Researcher: The surface this minibinder covers is a helix, neighboring strands and nearby loops on a DUF3343 domain-containing protein from Fournierella.

The target sequence is: MRPKQQRIVLAFSSTAAALEFESKAETAGFTGRLFPVPSSITAGCGLAWQESTEHSDALRLFLQEHDFGEVKWVEMLV

The 77-residue starting binder is: PPPSDKVIRLGRFVMRLLQEVKEEEDPKEREIRIAGLLRTLGNLRVLADPNNPAEVELYRRIRARVIREVAEARRRQ

Here is the predicted structure of the unmutated complex.
């Protein structure tokens, strides 16, 4: 098991939003990935995007430029 | 009509999660990965349009493969 790292986790309210985010984030050059989370950790569809904390400012601007519905931002070990 | 981009993308994601299950050597961690995989397969079931036969077929083929290969992974213990 690899050591967990502190990362930004974006939790989506719907599967469609998570998939749209993945598509646009890849095009924009973000290097994170989707992963499943238990619904007890986050409300929503159980899909989240993990991203390096180094990309925090860029990711916040990206979320302002696009509408992915309600997105929960959490920093946690993953 | 062909499957929508969203259904194709989620199907590919399910297959990536299945590969991660197959590569996980720790049975405890493997069960955690299986739980996430099965929840995501449920998301694919909901996303697939029942009026689009190609989407239904894509879901059914992925489900069958997931069931079989999870059973195989569990036997490696």
């Amino acid at each position: 098991m690899r050591p967990k790292q502190q990362r930004i986790v974006l939790a989506f309210s719907s599967t469609a939003a998570a998939l749209e985010f993945e598509s646009k984030a890849e095009t924009a050059g973000f290097t994170g990935r989707l992963f499943p989370v238990p619904s007890s950790i986050t409300a929503g569809c159980g899909l989240a995007w993990q991203e390096s904390t180094e990309h925090s400012d860029a990711l916040r601007l990206f979320l302002q430029e696009h509408d992915f519905g309600e997105v929960k931002w959490v920093e946690m070990l993953v | 009509p062909p499957p929508s981009d969203k259904v194709i993308r989620l199907g590919r994601f399910v297959m990536r999660l299945l590969q991660e299950v197959k590569e996980e050597e720790d049975p405890k961690e493997r069960e955690i990965r299986i739980a996430g995989l099965l929840r995501t397969l449920g998301n694919l079931r909901v996303l697939a349009d029942p009026n689009n036969p190609a989407e239904v077929e894509l879901y059914r083929r992925i489900r069958a493969r997931v069931i079989r290969e999870v059973a195989e992974a569990r036997r490696r213990q």

Modeller: The binder's first helix lies across a nonpolar patch that includes target L19, L34, P36 and L47, bordered by charged E22, E26 and R33. All structures and binding effects here are predictions from modelled interfaces, not measurements. Each trial is compared with the parent, the best design so far.

Researcher: Binder K6 rests against target A16 and L19. What does K6Q do?

Modeller: Predicted binding is greatly reduced, and no reliable placement emerges. Lysine's long carbon stem or its charge may matter beside this acidic target helix.

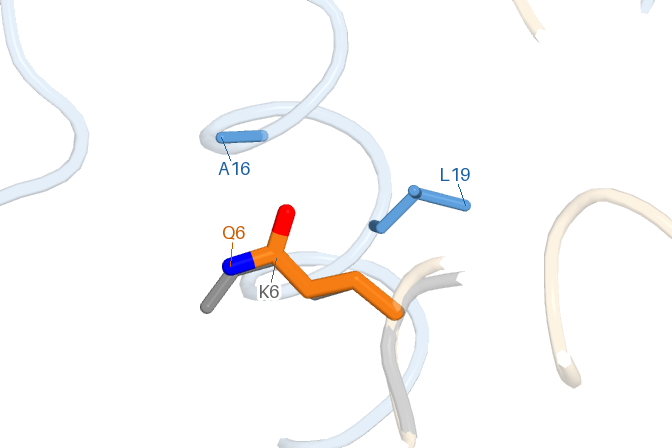
K6Q overlaid on the parent's pose near target A16 and L19, with the old side chain gray, the new orange and the target's residues blue. Only one of the repeated predictions is pictured each time, with dashes for its possible hydrogen bonds; the discussion ignores those that don't recur across predictions.

Researcher: Binder L10 also leans on target L19. What about L10W?

Modeller: The swap is computed to be strongly unfavorable. The binding mode becomes uncertain, perhaps because tryptophan's double ring cannot fit leucine's space.

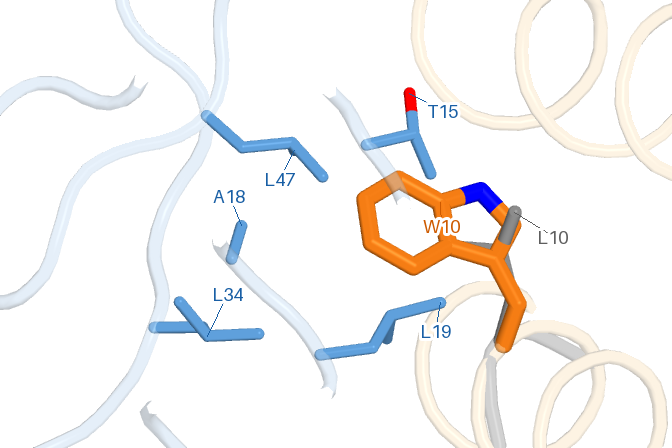
L10W on the parent's pose, with target T15, A18, L19, L34 and L47.

Researcher: Binder R9 lies along target L19, E22 and S23, forming salt bridges with E22 and E26. And R9D?

Modeller: Predicted binding is essentially unchanged, and the parent stays. The binder sits differently, however, with D9 making no lasting contact. That may spare it repulsion from the glutamates, so the original site need not tolerate an acid.

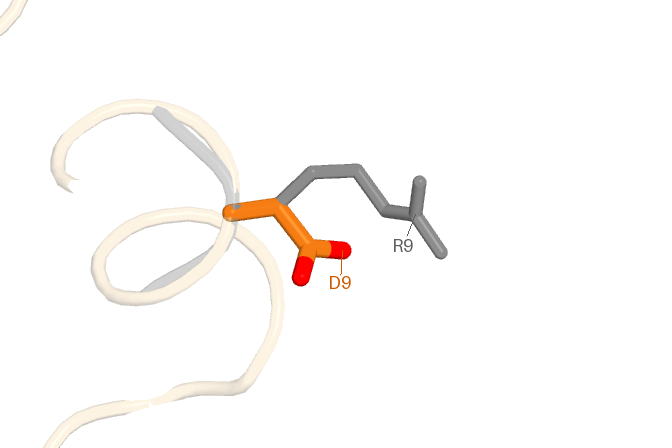
R9D, with the parent laid onto the new pose.

Researcher: Binder N43, in the second helix, hydrogen-bonds to the backbone of target C45, while L10 meets target L19. How does L10A+N43L fare?

Modeller: It underperforms badly in silico, with no dependable pose. Alanine may leave a gap beside target L19, though this trial cannot separate the swaps.

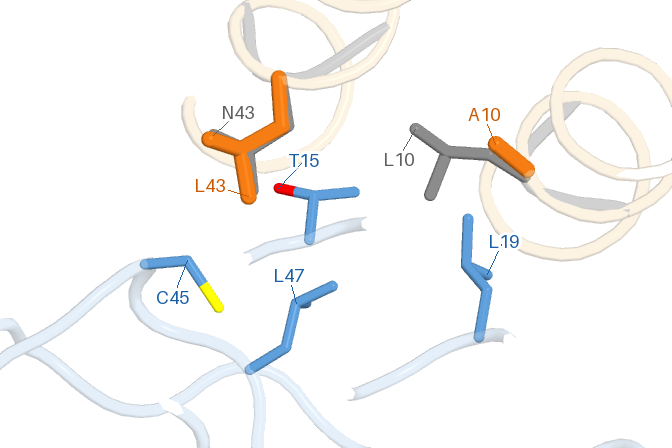
L10A+N43L on the parent's pose, with target T15, L19, C45 and L47.

Researcher: What about R9A, at the arginine bridging to target E22 and E26?

Modeller: Predicted binding is sharply reduced, and the placement is unresolved. Alanine offers neither charge nor reach, and apparently finds no alternative arrangement as aspartate does.

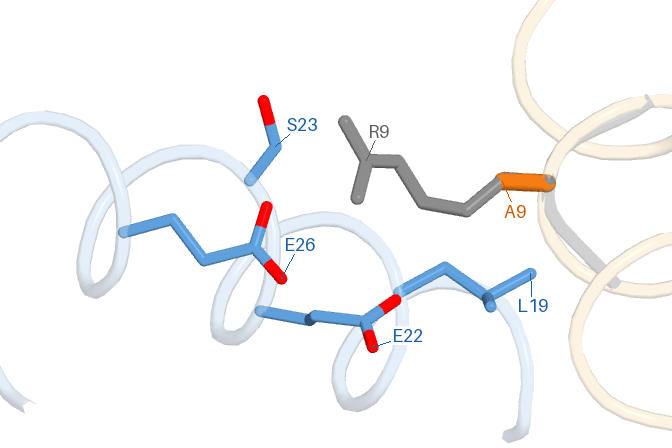
R9A on the parent's pose, with target L19, E22, S23 and E26.

Researcher: Binder P27 in the second helix and Q77 at the tail have no regular target contact. What comes of P27V+Q77N?

Modeller: Predicted binding is improved, and this becomes the parent. Neither new residue engages the target, although binder L10 now reaches target T15. Any effect is presumably indirect, and neither swap can be credited alone.

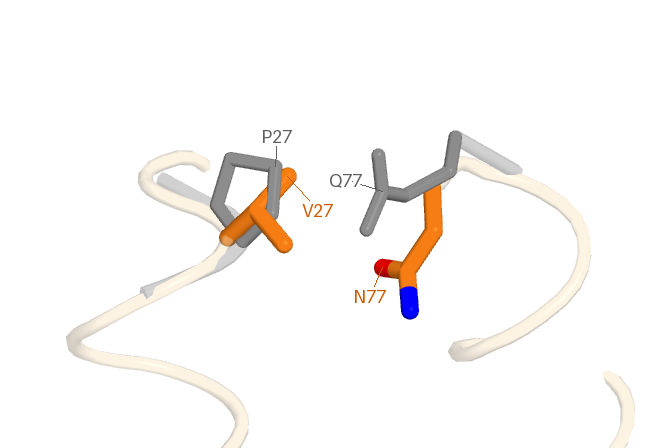
The binder swaps P27V+Q77N.

Researcher: Binder R16 forms a salt bridge with target E22, R39 skims target P36, V37 and P38, and binder L47 grazes target L19. What of R16M+R39E+L47M?

Modeller: The combination is computed to be highly unfavorable, leaving no trustworthy pose. Removing arginines and adding an acid may suit the target's glutamates poorly, but the individual effects are unknown.

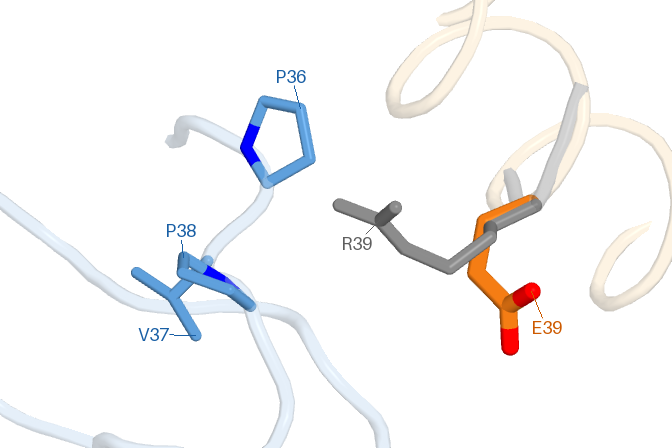
R39E on the parent's pose, with target P36, V37 and P38.

Researcher: Binder F13 sits against target L34, F35 and L47, while E20 and E24 brush target R33 and M1, respectively. And F13Y+E20M+E24L?

Modeller: In silico, it underperforms by a wide margin. The binder shifts, and none of the new residues holds a contact. Tyrosine's hydroxyl may be costly to bury in the nonpolar patch, though losing the acids could also matter.

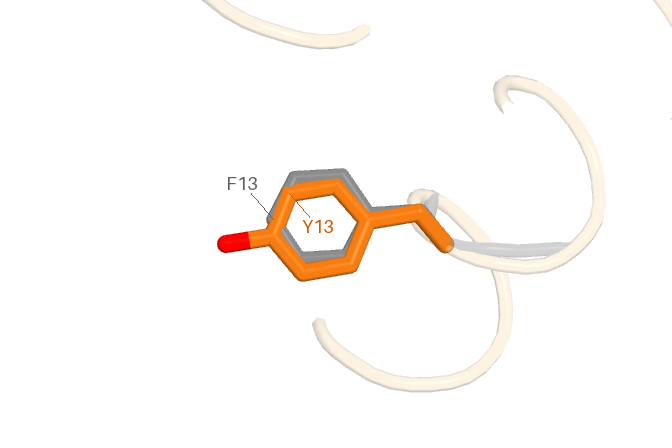
F13Y, with the parent laid onto the new pose.

Researcher: What happens with L47V, where the binder's leucine only just reaches target L19?

Modeller: Predicted binding is much reduced. V47 grazes target T15 instead, and binder R9 comes off target L19. The shorter, branched valine may disturb the helix or its packing, but such small contact changes hardly explain the size of the loss.

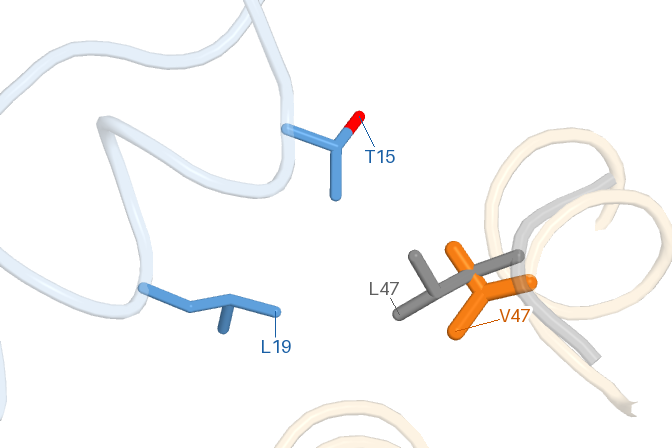
Binder L47V beside target T15 and L19.

Researcher: Binder K6 covers target A16 and L19, R9 pairs with target E22 and E26, and K28 has no steady partner. How about K6L+R9Q+K28A?

Modeller: It is computed to be unfavorable. L6 keeps only target A16, and Q9 merely brushes L19. Binder E29 leaves target M1, while binder R33 approaches the similarly charged target R2. The missing salt bridges plausibly contribute.

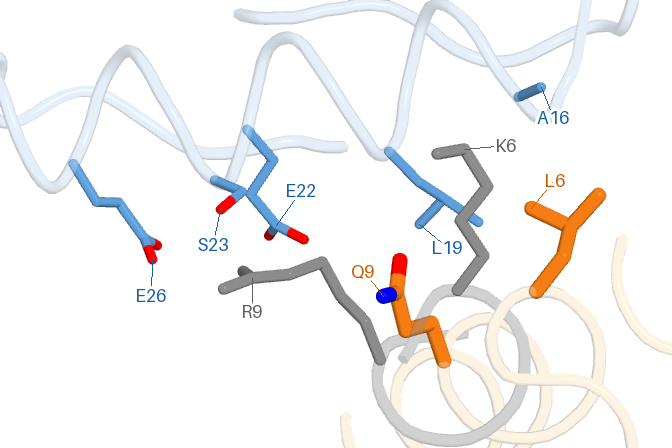
R9Q and K6L with target A16, L19, E22, S23 and E26.

Researcher: Binder G36, in the second helix, lightly touches target P36, and K6 lies on target A16 and L19. What does K6R+G36I give?

Modeller: Predicted binding is heavily reduced, with no clear docking arrangement. Arginine preserves the charge, so its broader tip or isoleucine's added bulk may be responsible.

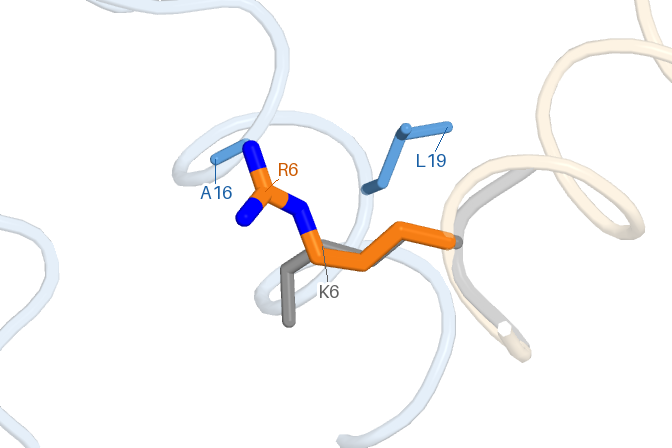
K6R on the parent's pose, with target A16 and L19.

Researcher: Binder E57, in the third helix, makes no sustained target contact. And E57A?

Modeller: Predicted binding is about unchanged, so the swap is not kept. A57 also stays off the target, which probably explains the indifference.

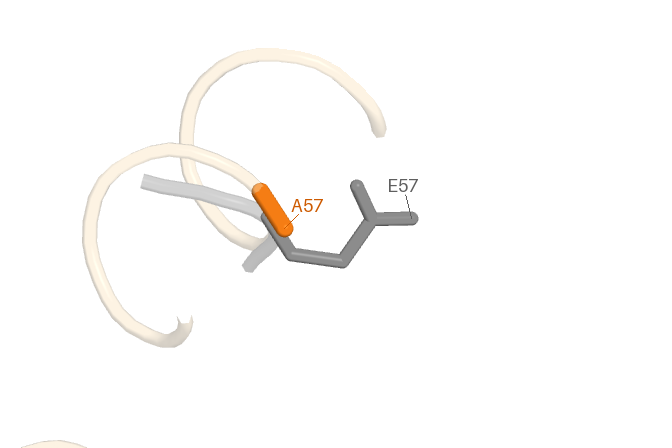
The binder swap E57A.

Researcher: Consider R9Q+R39Q+N43L. Binder R9 bridges to target E22 and E26, R39 skims target P36 through P38, and N43 bonds to target C45's backbone.

Modeller: That set underperforms severely in silico and cannot be placed with confidence. Glutamine cannot reproduce R9's salt bridges, a possible cause that this trial does not isolate.

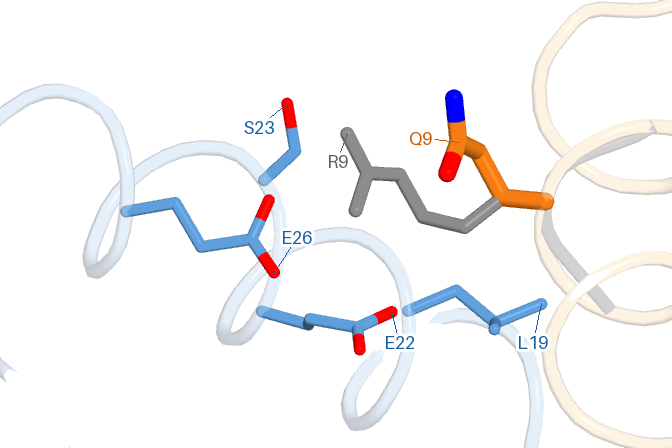
R9Q on the parent's pose, with target L19, E22, S23 and E26.

Researcher: What about N43L alone, replacing the hydrogen-bond partner of target C45?

Modeller: It outperforms the parent in silico and is carried forward. L43 settles against target L47, while binder L10 loses target T15. Nonpolar packing seems worth more here than the hydrogen bond. This suggests that the earlier losses involving N43L stem from its companion swaps.

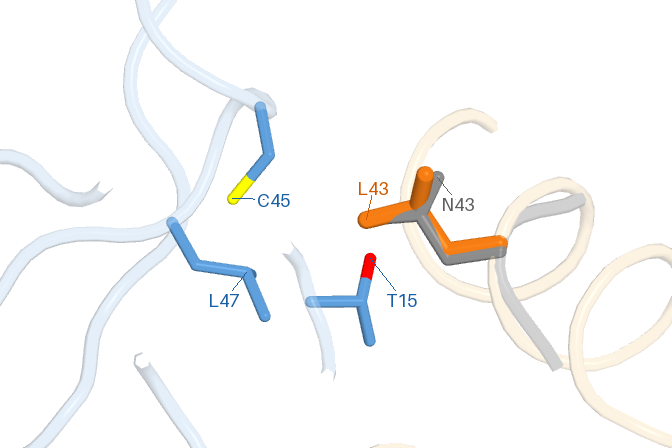
N43L with target T15, C45 and L47.

Researcher: Binder L10 still meets target L19, while E23, later in that helix, has no regular partner. How does L10M+E23R do?

Modeller: It is computed to be very unfavorable. The binder adopts another pose, where neither new residue keeps a contact. Together with the tryptophan and alanine results, this hints that position 10 needs leucine's shape, although E23R may contribute.

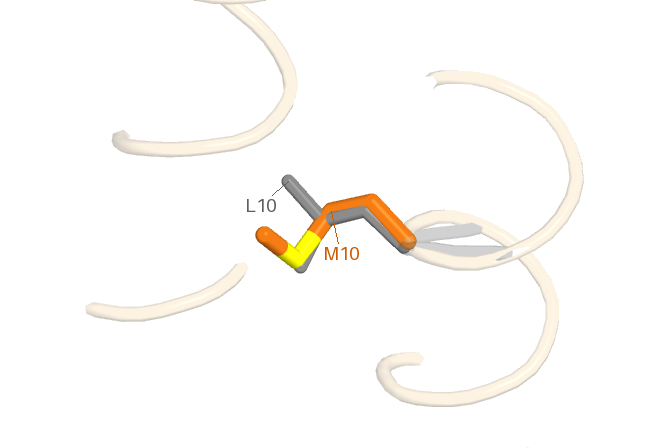
L10M, with the parent laid onto the new pose.

Researcher: Binder F13 now contacts target L34 and F35, R39 skims target P36 through P38, and I67 in the third helix has no stable target contact. What about F13L+R39Q+I67E?

Modeller: Predicted binding is improved, making this the parent. L13 nestles against target L34 and L47, and Q39 grazes target G46. Binder K6 regains target L19 as R9 loses it. Binder R16 gives up its salt bridge with target E22 to lie against target R33, despite their like charges. Leucine may fit the nonpolar patch more comfortably than a ring, but the gain belongs to the whole set.

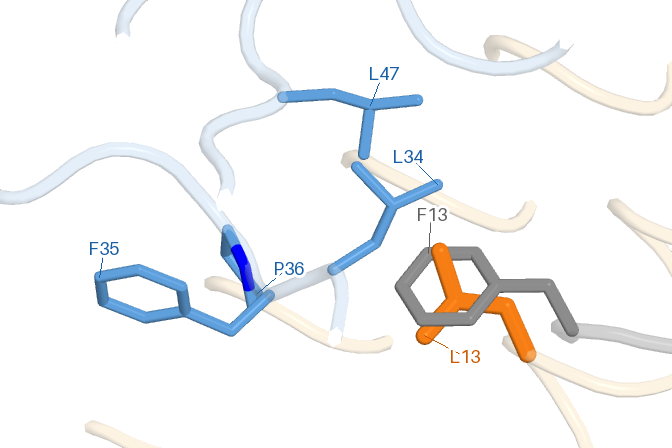
F13L with target L34, F35, P36 and L47.

Researcher: Binder K6 rests on target A16 and L19, and L17 on target P36. And K6Y+L17M?

Modeller: It greatly underperforms in silico. Y6 retains lysine's partners and adds a hydrogen bond to target E20, while M17 still meets target P36. The contacts do not explain the loss.

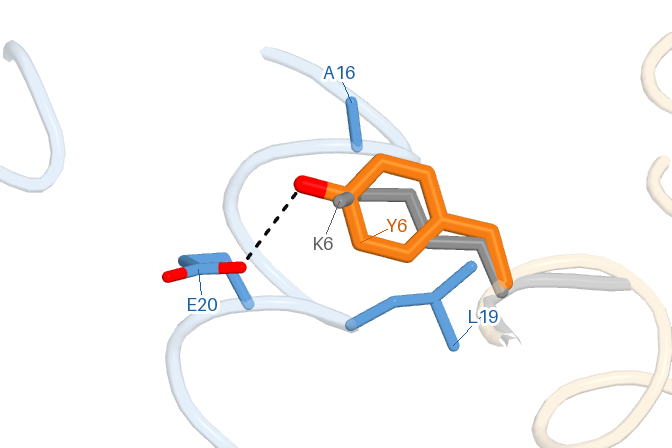
K6Y with target A16, L19 and E20.

Researcher: Which design comes out best overall?

Modeller: The one carrying F13L+P27V+R39Q+N43L+I67E+Q77N. Its predicted binding is greatly improved over the start, and its interface is modelled with confidence.

Its sequence is: PPPSDKVIRLGRLVMRLLQEVKEEEDVKEREIRIAGLLQTLGLLRVLADPNNPAEVELYRRIRARVEREVAEARRRN

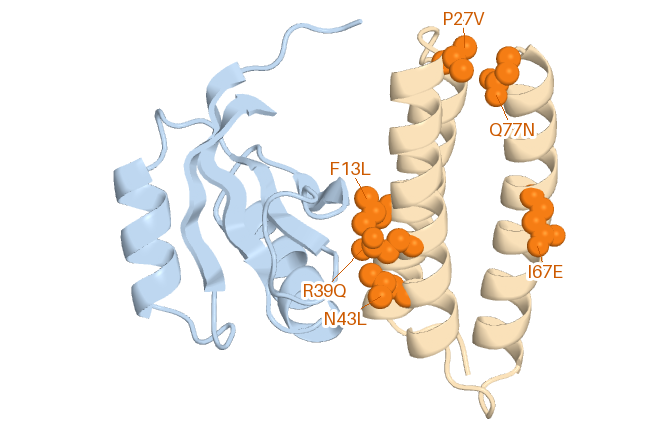
The whole final complex, with the target pale blue, the binder pale orange and side chains that differ from the start as orange spheres.

Researcher: So what does this target want from a binder?

Modeller: The predictions favor a leucine-rich center: binder L10 on target L19, L13 on target L34 and L47, L17 on target P36, and L43 on target L47. Around it they favor long, charged side chains, with binder K6 across target A16 and L19, R9 paired with target E22 and E26, and binder E20 with target R33. Binder R16 adds a hydrogen bond to the backbone of target L34.

They argue against replacing binder K6 or L10, making R9 neutral, or shortening the binder's own L47 to valine. Tyrosine at binder position 13 and bulk at 36 are also suspect, though both appear only alongside other swaps.